The binder covered a surface of a streptococcal Ltp family lipoprotein formed by several helices and the loops between them. Aromatic and methionine side chains lay exposed there, bordered by polar and charged residues. The binder, a 74-residue minibinder, rested its first and third helices against this surface.

Target sequence: MSEESHLSKQKIEQHLTGFEGYSEAATQYALNKLNVDWKEQALLKAKSLQMFHFSKEMLVWQLINVERFTQEEADYAIEQVNFDWKEEAVKKVEAIANPGNMSKEELLELLVKKRKFTQEEAEYAIEHAQVDWLN

Starting binder sequence: DRAKYDEIILTLREDIIDIMKNPDKVDDEILELIAKAFKLIDKAKSAGSEDLKKAVAEAVDAYEDILWAASENQ

Folding the sequences together gives this model.
Amino acid sequence: MSEESHLSKQKIEQHLTGFEGYSEAATQYALNKLNVDWKEQALLKAKSLQMFHFSKEMLVWQLINVERFTQEEADYAIEQVNFDWKEEAVKKVEAIANPGNMSKEELLELLVKKRKFTQEEAEYAIEHAQVDWLN
Amino acid sequence: DRAKYDEIILTLREDIIDIMKNPDKVDDEILELIAKAFKLIDKAKSAGSEDLKKAVAEAVDAYEDILWAASENQ
Repeated sequence: MSEESHLSKQKIEQHLTGFEGYSEAATQYALNKLNVDWKEQALLKAKSLQMFHFSKEMLVWQLINVERFTQEEADYAIEQVNFDWKEEAVKKVEAIANPGNMSKEELLELLVKKRKFTQEEAEYAIEHAQVDWLN
Repeated sequence: DRAKYDEIILTLREDIIDIMKNPDKVDDEILELIAKAFKLIDKAKSAGSEDLKKAVAEAVDAYEDILWAASENQ
């Protein structure tokens, strides 16, 4: 379960206490016996999320606030994941529904402000993405 | 291929549910975004092969609007 789904310690704790009915003490005993490398779980989860083409900042936010990893675990995952963030931005533009329906200025604003890419990454992506621009 | 998009759809649904489990980060505006995202996820789940890529893209875009809005509430 934890290794294939790449769940954080907090998510597994909630599953064991909530669905399996373990006490907190029994949960901690079981987790200690499993000896899971939670930093590696964060790295594996980060890799599995590449299909969304997140910016670095948004991926960190997802790992901490949705996946429930610690800041230290998320930082380790970001350092080790070795994504090319400019290419992730290119893939994001190509993955957006109907990207040609936005002006390049509108798309730049979306990428930087709402998707948290850097200005440089967003400009690179708009220049290099294979999109049929209507404007 | 269909299996890749089905994995994305499942992941989106699970992640929205996890966001809703933290009600301190979910206001009425985010609830509206969540409702929109679930409609687009359902559309993507029922989409035919020609529409699947675009329907999934719309659902992902809607999910990221939730992430952005939630991150601004911190």

All structures described here, and all gains, losses and ties in binding, were computed rather than measured. Each mutant was built from the running best, initially the starting design, and compared with it. Mutations always refer to binder residues.

## Mutant 1: E64→I

E64, in the binder's third helix, formed salt bridges with target K92 and R115 and packed against F54 and R115. With E64→I, predicted binding fell sharply. The mutant could not be placed reliably on the target. Isoleucine has no charge, so the likely cause was that the target's lysine and arginine had lost their acidic partner. The starting design was retained.

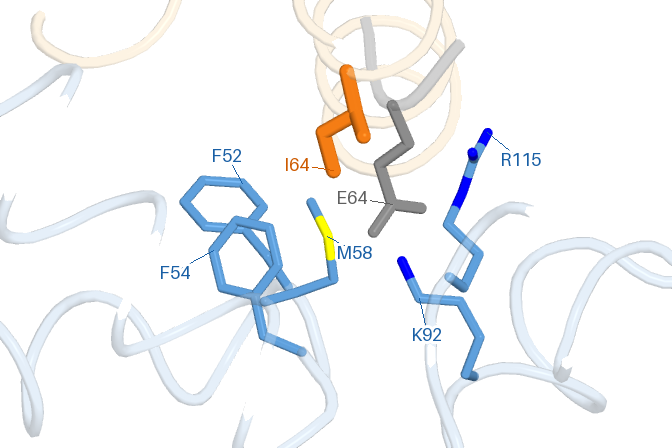
E64→I near target F52, F54, M58, K92 and R115, with the old side chain in gray, the new one in orange and target residues in blue. Dashes in these pictures mark polar contacts in a single prediction; the description keeps to bonds found in a majority of the models.

## Mutant 2: T11→Y, D15→L, Q74→V

In the first helix, T11 touched target M51 and F52, while D15 hydrogen-bonded to Q62, lay against V66 and sat near the like-charged E67. The terminal Q74 rested on target W61. After T11→Y, D15→L and Q74→V, predicted binding was worse than that of the running best.

Y11 contacted target L49 and F52 and hydrogen-bonded to E67, L15 lay against F52, and V74 only grazed W61. Elsewhere, binder A57 and D61 lost hold of target A97, although D61 gained a salt bridge to R115. The binder may have shifted unfavorably, but no single mutation could be blamed. None was kept.

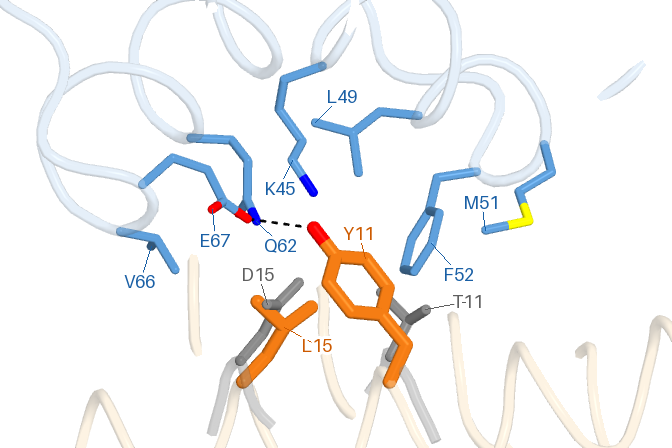
T11→Y and D15→L near target L49, M51, F52, Q62, V66 and E67.

## Mutant 3: E64→D

Here the glutamate that bridged target K92 and R115 and touched F54 was shortened by one methylene. Introducing E64→D raised the predicted affinity. D64 kept both salt bridges and still packed against R115, though it no longer reached F54, and binder D61 lost a backbone hydrogen bond to R115. The contacts alone did not explain the gain. Aspartate has fewer rotatable bonds and may have held the same charge in place at a smaller entropic cost. This mutant became the running best.

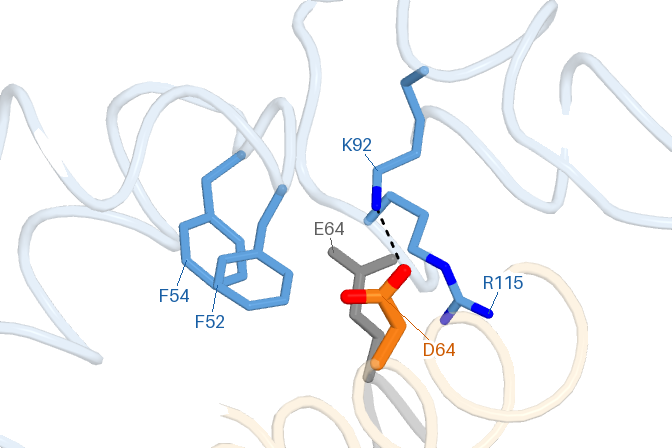
E64→D near target F52, F54, K92 and R115.

## Mutant 4: K25→L, E32→K, W68→E

Binder K25, in a loop, hydrogen-bonded to target N65, and E32, in the second helix, had no stable contact. W68, in the third helix, lay against target K114 and hydrogen-bonded to the backbone of K113. With K25→L, E32→K and W68→E, the binder was predicted to bind more readily.

L25 now packed against target W61, K32 remained out of contact, and E68 still touched K114 but lacked the hydrogen bond. Leucine suits the face of an aromatic ring, and an acid suits basic surroundings, but the credit could not be divided. All three mutations were carried forward with D64 as the new running best.

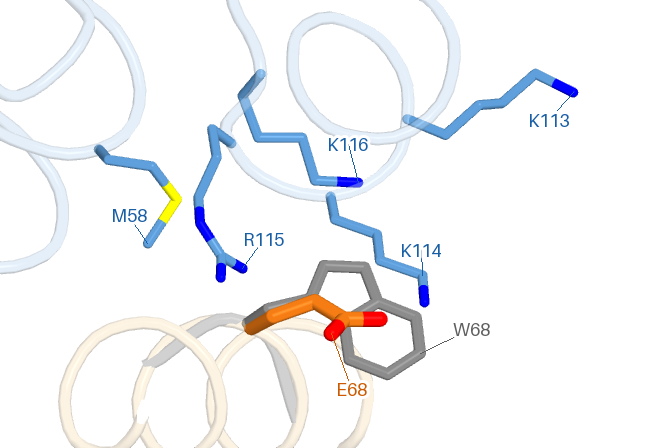
W68→E near target M58, K113, K114, R115 and K116.

## Mutant 5: E7→L, D15→G, D18→S

Along the first helix, E7 touched target M51, D15 contacted Q62 and V66, and D18 formed a salt bridge with K11. Both aspartates lay near target E67. Carrying E7→L, D15→G and D18→S, the binder was predicted to perform like the running best. L7 stayed on M51, G15 scarcely reached V66, and S18 hydrogen-bonded to K11. Relief of repulsion from E67 may have offset the lost polar contacts. The mutations were not adopted.

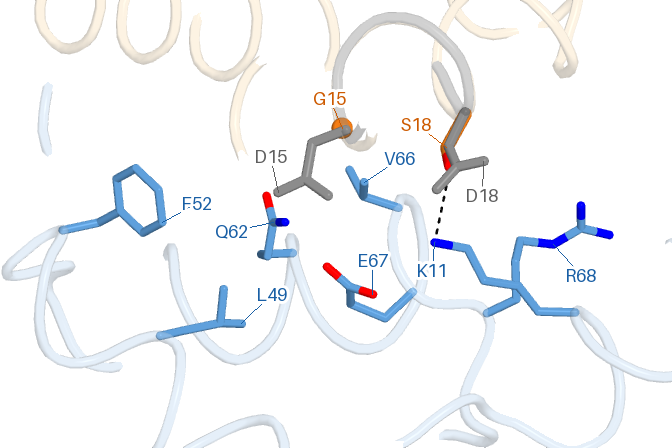
D15→G and D18→S near target K11, Q62, V66, E67 and R68.

## Mutant 6: E7→L, D18→S, S49→A

The changes to E7, on target M51, and D18, paired with target K11, were joined by one at S49, a third-helix residue with no lasting contact. For E7→L, D18→S and S49→A, predicted binding was flat. L7 again touched M51, S18 hydrogen-bonded to K11, and A49 made no contact. The salt bridge to K11 thus appeared replaceable, and the running best stood.

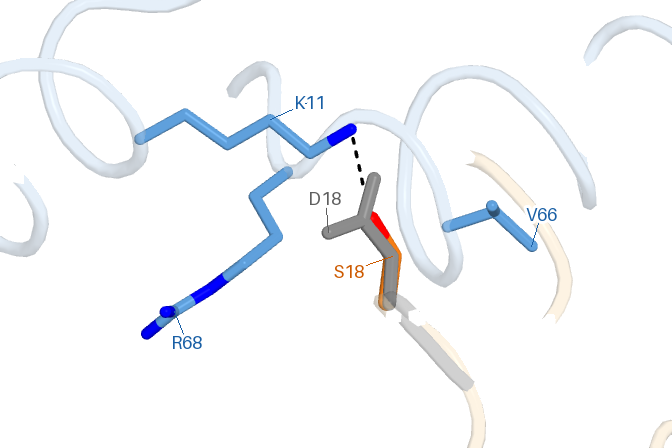
D18→S near target K11, V66 and R68.

## Mutant 7: D15→G

This mutation alone removed the side chain that hydrogen-bonded to target Q62 and touched V66. Computed binding after D15→G was on par with the running best. G15 had little contact with V66, while binder I8 regained a contact with target F52. The aspartate apparently contributed little overall, perhaps because nearby target E67 repelled it. D15 nevertheless stayed.

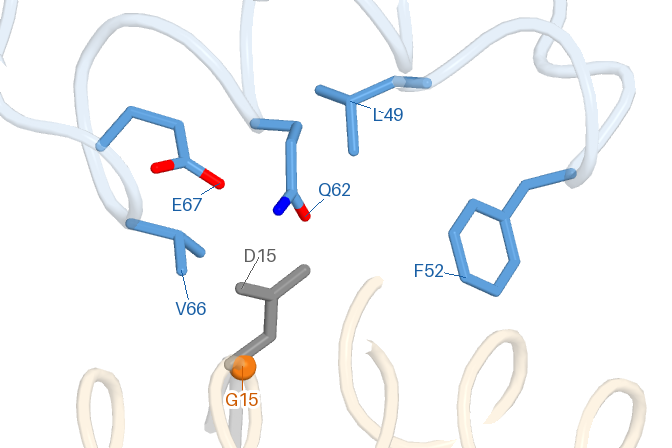
D15→G near target L49, F52, Q62, V66 and E67.

## Mutant 8: L67→Q, E68→D, A70→F

In the third helix, L67 nestled among target F54, M58 and W61, E68 touched K114, and A70 lay against W61. Introducing L67→Q, E68→D and A70→F greatly lowered the predicted affinity, and no dependable model of the complex emerged. A polar amide among nonpolar side chains, or a phenyl ring in the space of a methyl group, could have disrupted packing, though neither was tested alone. All three were discarded.

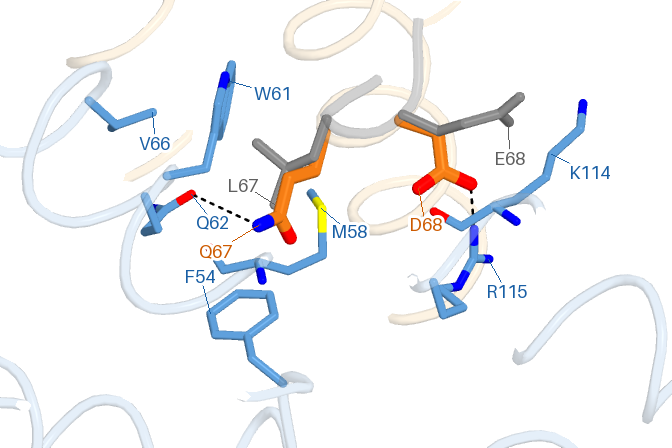
L67→Q and E68→D near target F54, M58, W61, K114 and R115.

## Mutant 9: G48→S

G48 lay in the loop before the binder's third helix, away from the target. With G48→S, the binder was expected to bind as before. Serine made no contact either, which probably explained the lack of effect. Glycine was retained.

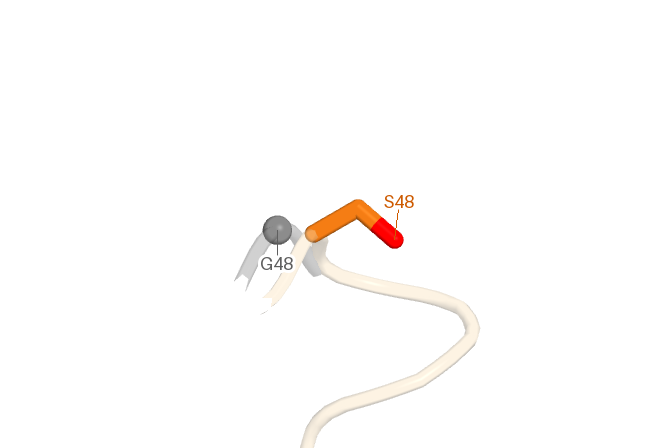
G48→S, with no target residue close enough to be drawn.

## Mutant 10: D61→R, D64→V, E72→Q

In the third helix, D61 hydrogen-bonded to the backbone of target A97, D64 bridged K92 and R115, and E72 no longer had a steady partner. With D61→R, D64→V and E72→Q, the binder was predicted to fall far short of the running best. Its position on the target was too uncertain to assign contacts. Losing the acid at 64 was a plausible cause, as in mutant 1, and an arginine near the target's basic residues may have added repulsion. The set was rejected.

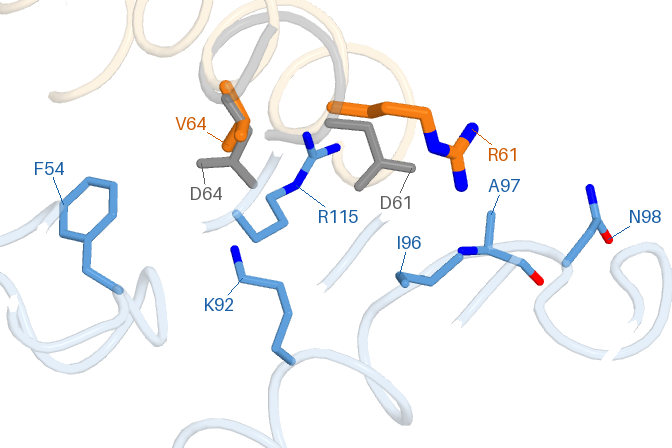
D61→R and D64→V near target K92, I96, A97, N98 and R115.

## Mutant 11: E7→L

E7, which touched target M51, was now changed by itself. For E7→L, predicted binding was level. Leucine made the same contact, while binder T11 also reached M51 and D61 touched target I96. The hydrocarbon portion of glutamate may already have covered M51 adequately. E7 remained.

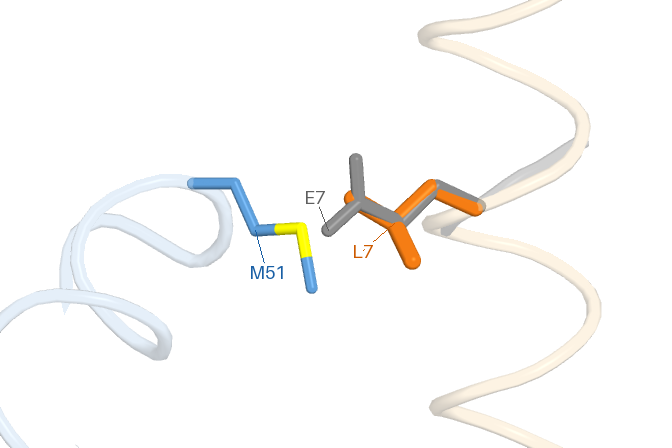
E7→L beside target M51.

## Mutant 12: D65→Y, E68→W, Q74→H

Binder D65 formed a salt bridge with target R115, E68 lay against K114, and Q74 rested on W61. After D65→Y, E68→W and Q74→H, modelled binding matched that of the running best. Y65 only brushed K114 and R115, W68 packed against K114, and H74 kept W61 while hydrogen-bonding to target N65. With D64 still present, the salt bridge from position 65 seemed dispensable, although the other changes could have compensated. The running best was unchanged.

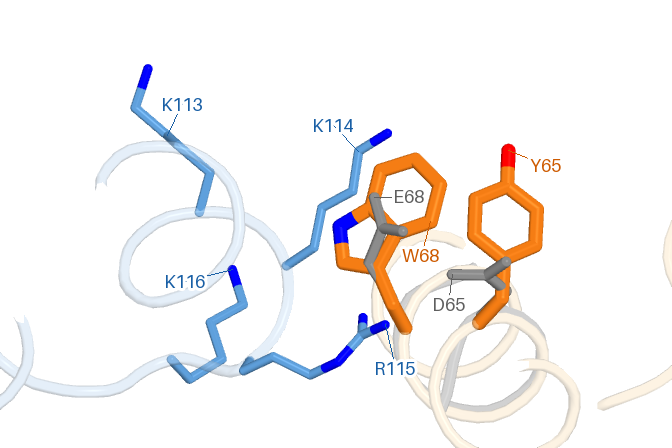
D65→Y and E68→W near target K113, K114, R115 and K116.

## Mutant 13: Y63→G, A70→S, S71→T

In the third helix, Y63 hydrogen-bonded to target Q62, and A70 and S71 both lay against W61. Introducing Y63→G, A70→S and S71→T cut the predicted affinity steeply. G63 had no stable contact, S70 hardly met W61, and T71 touched M58 as well as W61. Binder D61 also exchanged its bond to target A97 for a salt bridge to R115. Glycine could have left a cavity and weakened the helix, but its effect was not isolated. None of these mutations was kept.

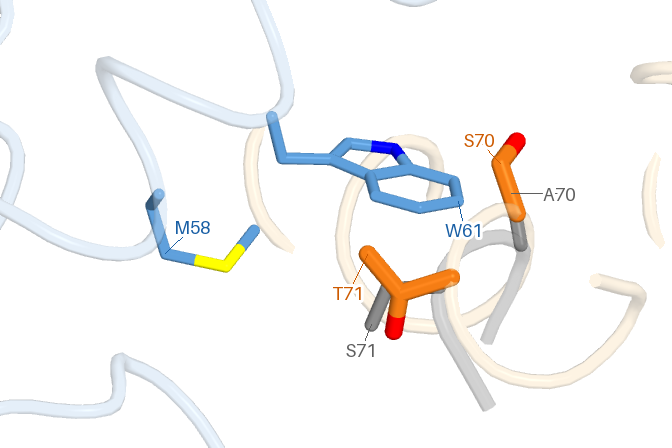
A70→S and S71→T near target M58 and W61.

## Mutant 14: L67→M

L67 occupied the nonpolar site formed by target F54, M58 and W61. With L67→M, the binder was predicted to bind about as readily as before. Methionine preserved those contacts and extended to Q62. Being flexible, nonpolar and similar in volume, it probably filled the site much as leucine did. Leucine stayed.

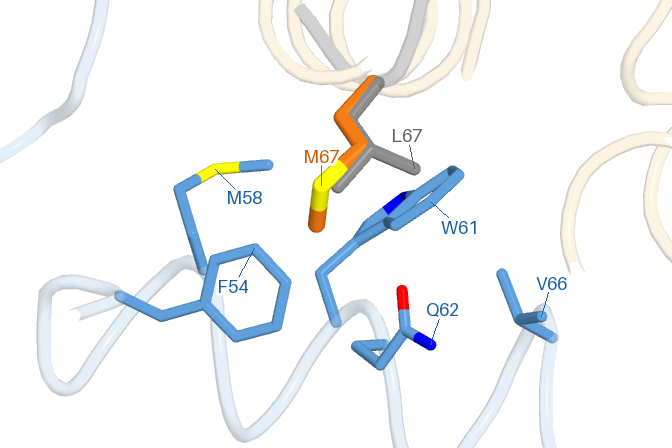
L67→M near target F54, M58, W61, Q62 and V66.

## Mutant 15: L67→Y

The same leucine, set against target F54, M58 and W61, was next replaced with an aromatic residue. With L67→Y, the binder was predicted to underperform the running best by a wide margin. Tyrosine touched the original partners plus Q62 and V66, but binder Q74 came away from W61. Wider contact did not mean better fit: the rigid ring and its hydroxyl probably crowded a site that accommodated leucine and methionine. The mutation was dropped.

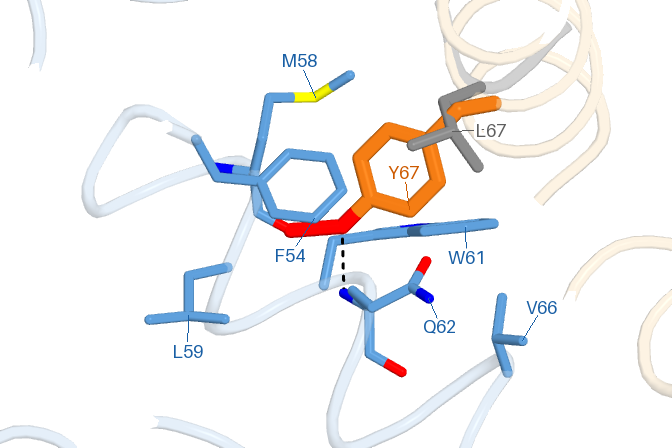
L67→Y near target F54, M58, L59, W61, Q62 and V66.

## Mutant 16: E72→D

E72, near the end of the third helix, had no persistent contact in the running best. For E72→D, predicted binding was essentially unmoved. D72 formed a salt bridge with target K116, but an ion pair at the rim likely gained little in competition with water. E72 was retained.

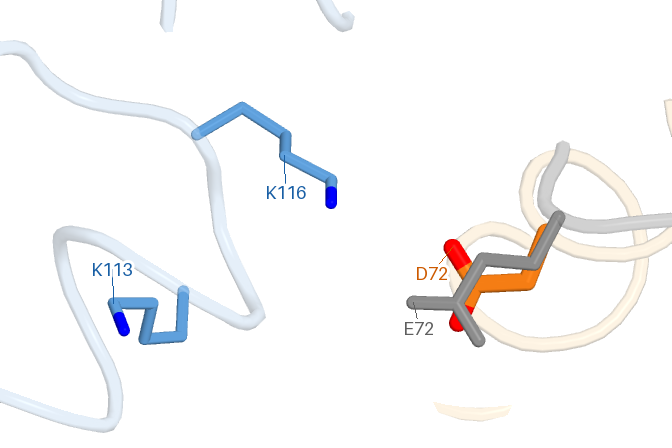
E72→D near target K113 and K116.

## Mutant 17: D61→L, D64→E, A70→S

Binder D61 bonded to the backbone of target A97, D64 paired with K92 and R115, and A70 touched W61. After D61→L, D64→E and A70→S, predicted binding was much worse than that of the running best.

L61 packed against target I96 and made a backbone hydrogen bond to R115, but lost A97. E64 kept both salt bridges and reached F54 and M58, while S70 stayed on W61. Binder A57 moved from target A97 to P99. Mutant 3 had already favored aspartate at 64, and the altered hold on the A97 loop may have deepened the loss. The set was discarded.

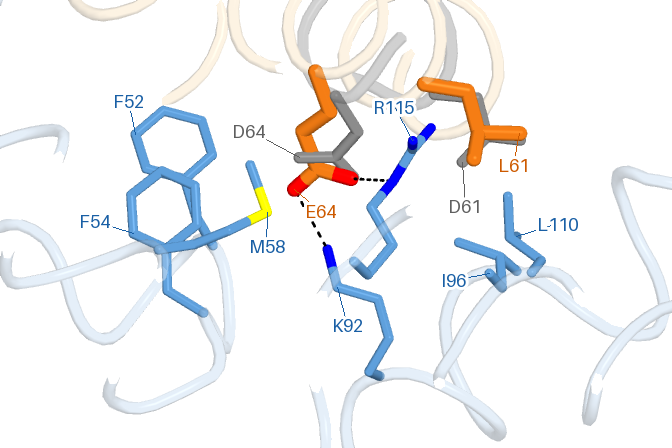
D61→L and D64→E near target F54, M58, K92, I96 and R115.

## Mutant 18: L12→R

L12, in the first helix, packed against target F52. Introducing L12→R strongly reduced the predicted affinity. Arginine still touched F52 and hydrogen-bonded to the backbone of M51, but it brought a positive charge close to target K92. Binder I8, D15 and A57 lost their contacts with target M51, V66 and A97, respectively. Repulsion and the cost of placing a charge in a nonpolar patch probably outweighed the new bond. L12 was kept.

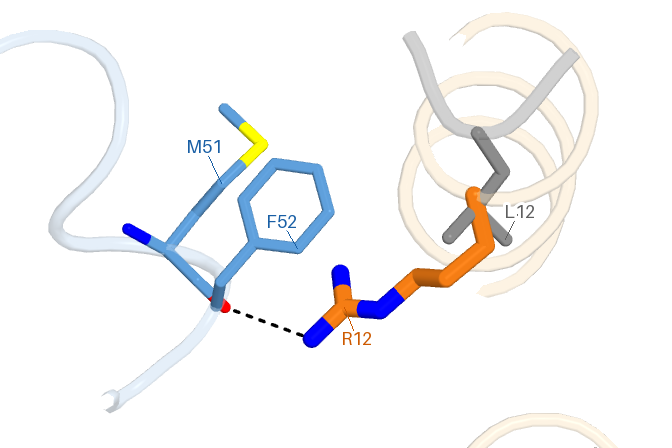
L12→R near target M51 and F52.

## Mutant 19: E58→V, D64→L, D65→A

In the third helix, E58 skimmed target A97 and N98, D64 bridged K92 and R115, and D65 also paired with R115. With E58→V, D64→L and D65→A, the binder was predicted to bind far less readily, and no credible bound arrangement was found. As in mutants 1 and 10, a nonpolar residue at 64 probably left the target's basic pair unsatisfied, though the other lost acids may have contributed. The running best stood.

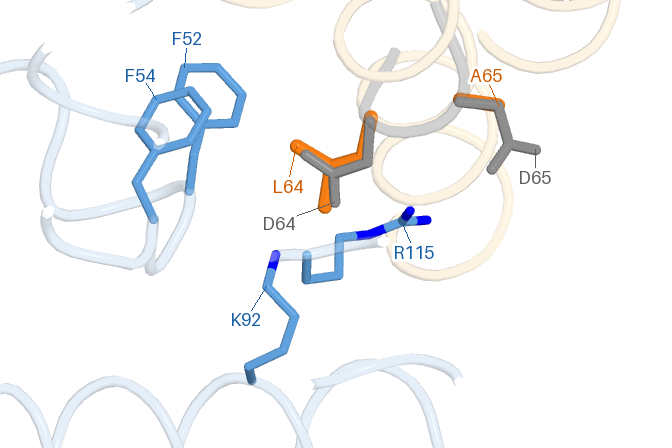
D64→L and D65→A near target F52, F54, K92 and R115.

## The resulting design

The overall best was mutant 4, which combined E64→D with K25→L, E32→K and W68→E. Its interface was modelled with confidence, and its predicted binding was far better than that of the starting design.

Final binder sequence: DRAKYDEIILTLREDIIDIMKNPDLVDDEILKLIAKAFKLIDKAKSAGSEDLKKAVAEAVDAYDDILEAASENQ

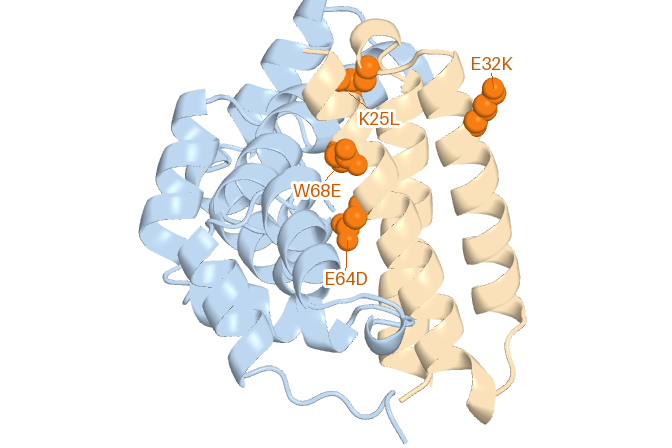
The final complex, with the target in pale blue, the binder in pale orange and side chains that differ from the start as orange spheres.

## What the target wanted from a binder

The predictions favored an acid at binder position 64, facing target K92 and R115, with aspartate preferred to glutamate. Every mutant with a nonpolar residue there lost its reliable placement. They also favored a medium-sized nonpolar side chain at 67, leucine or methionine, against target F54, M58 and W61, and leucine at 12 against F52. Tyrosine at 67 and arginine at 12 were each enough to cause a large predicted loss.

Evidence from combined mutations was less direct. It supported leucine at 25 against target W61, and keeping D61 at the A97 loop, Y63 at Q62 and a small alanine at 70 against W61. Binder positions 7, 15, 18, 65, 68 and 72 tolerated the changes in at least some mutants without predicted loss. Overall, the predictions favored matched charge and snug nonpolar packing at the core positions, while extra contacts did not make up for a side chain of unsuitable size or charge.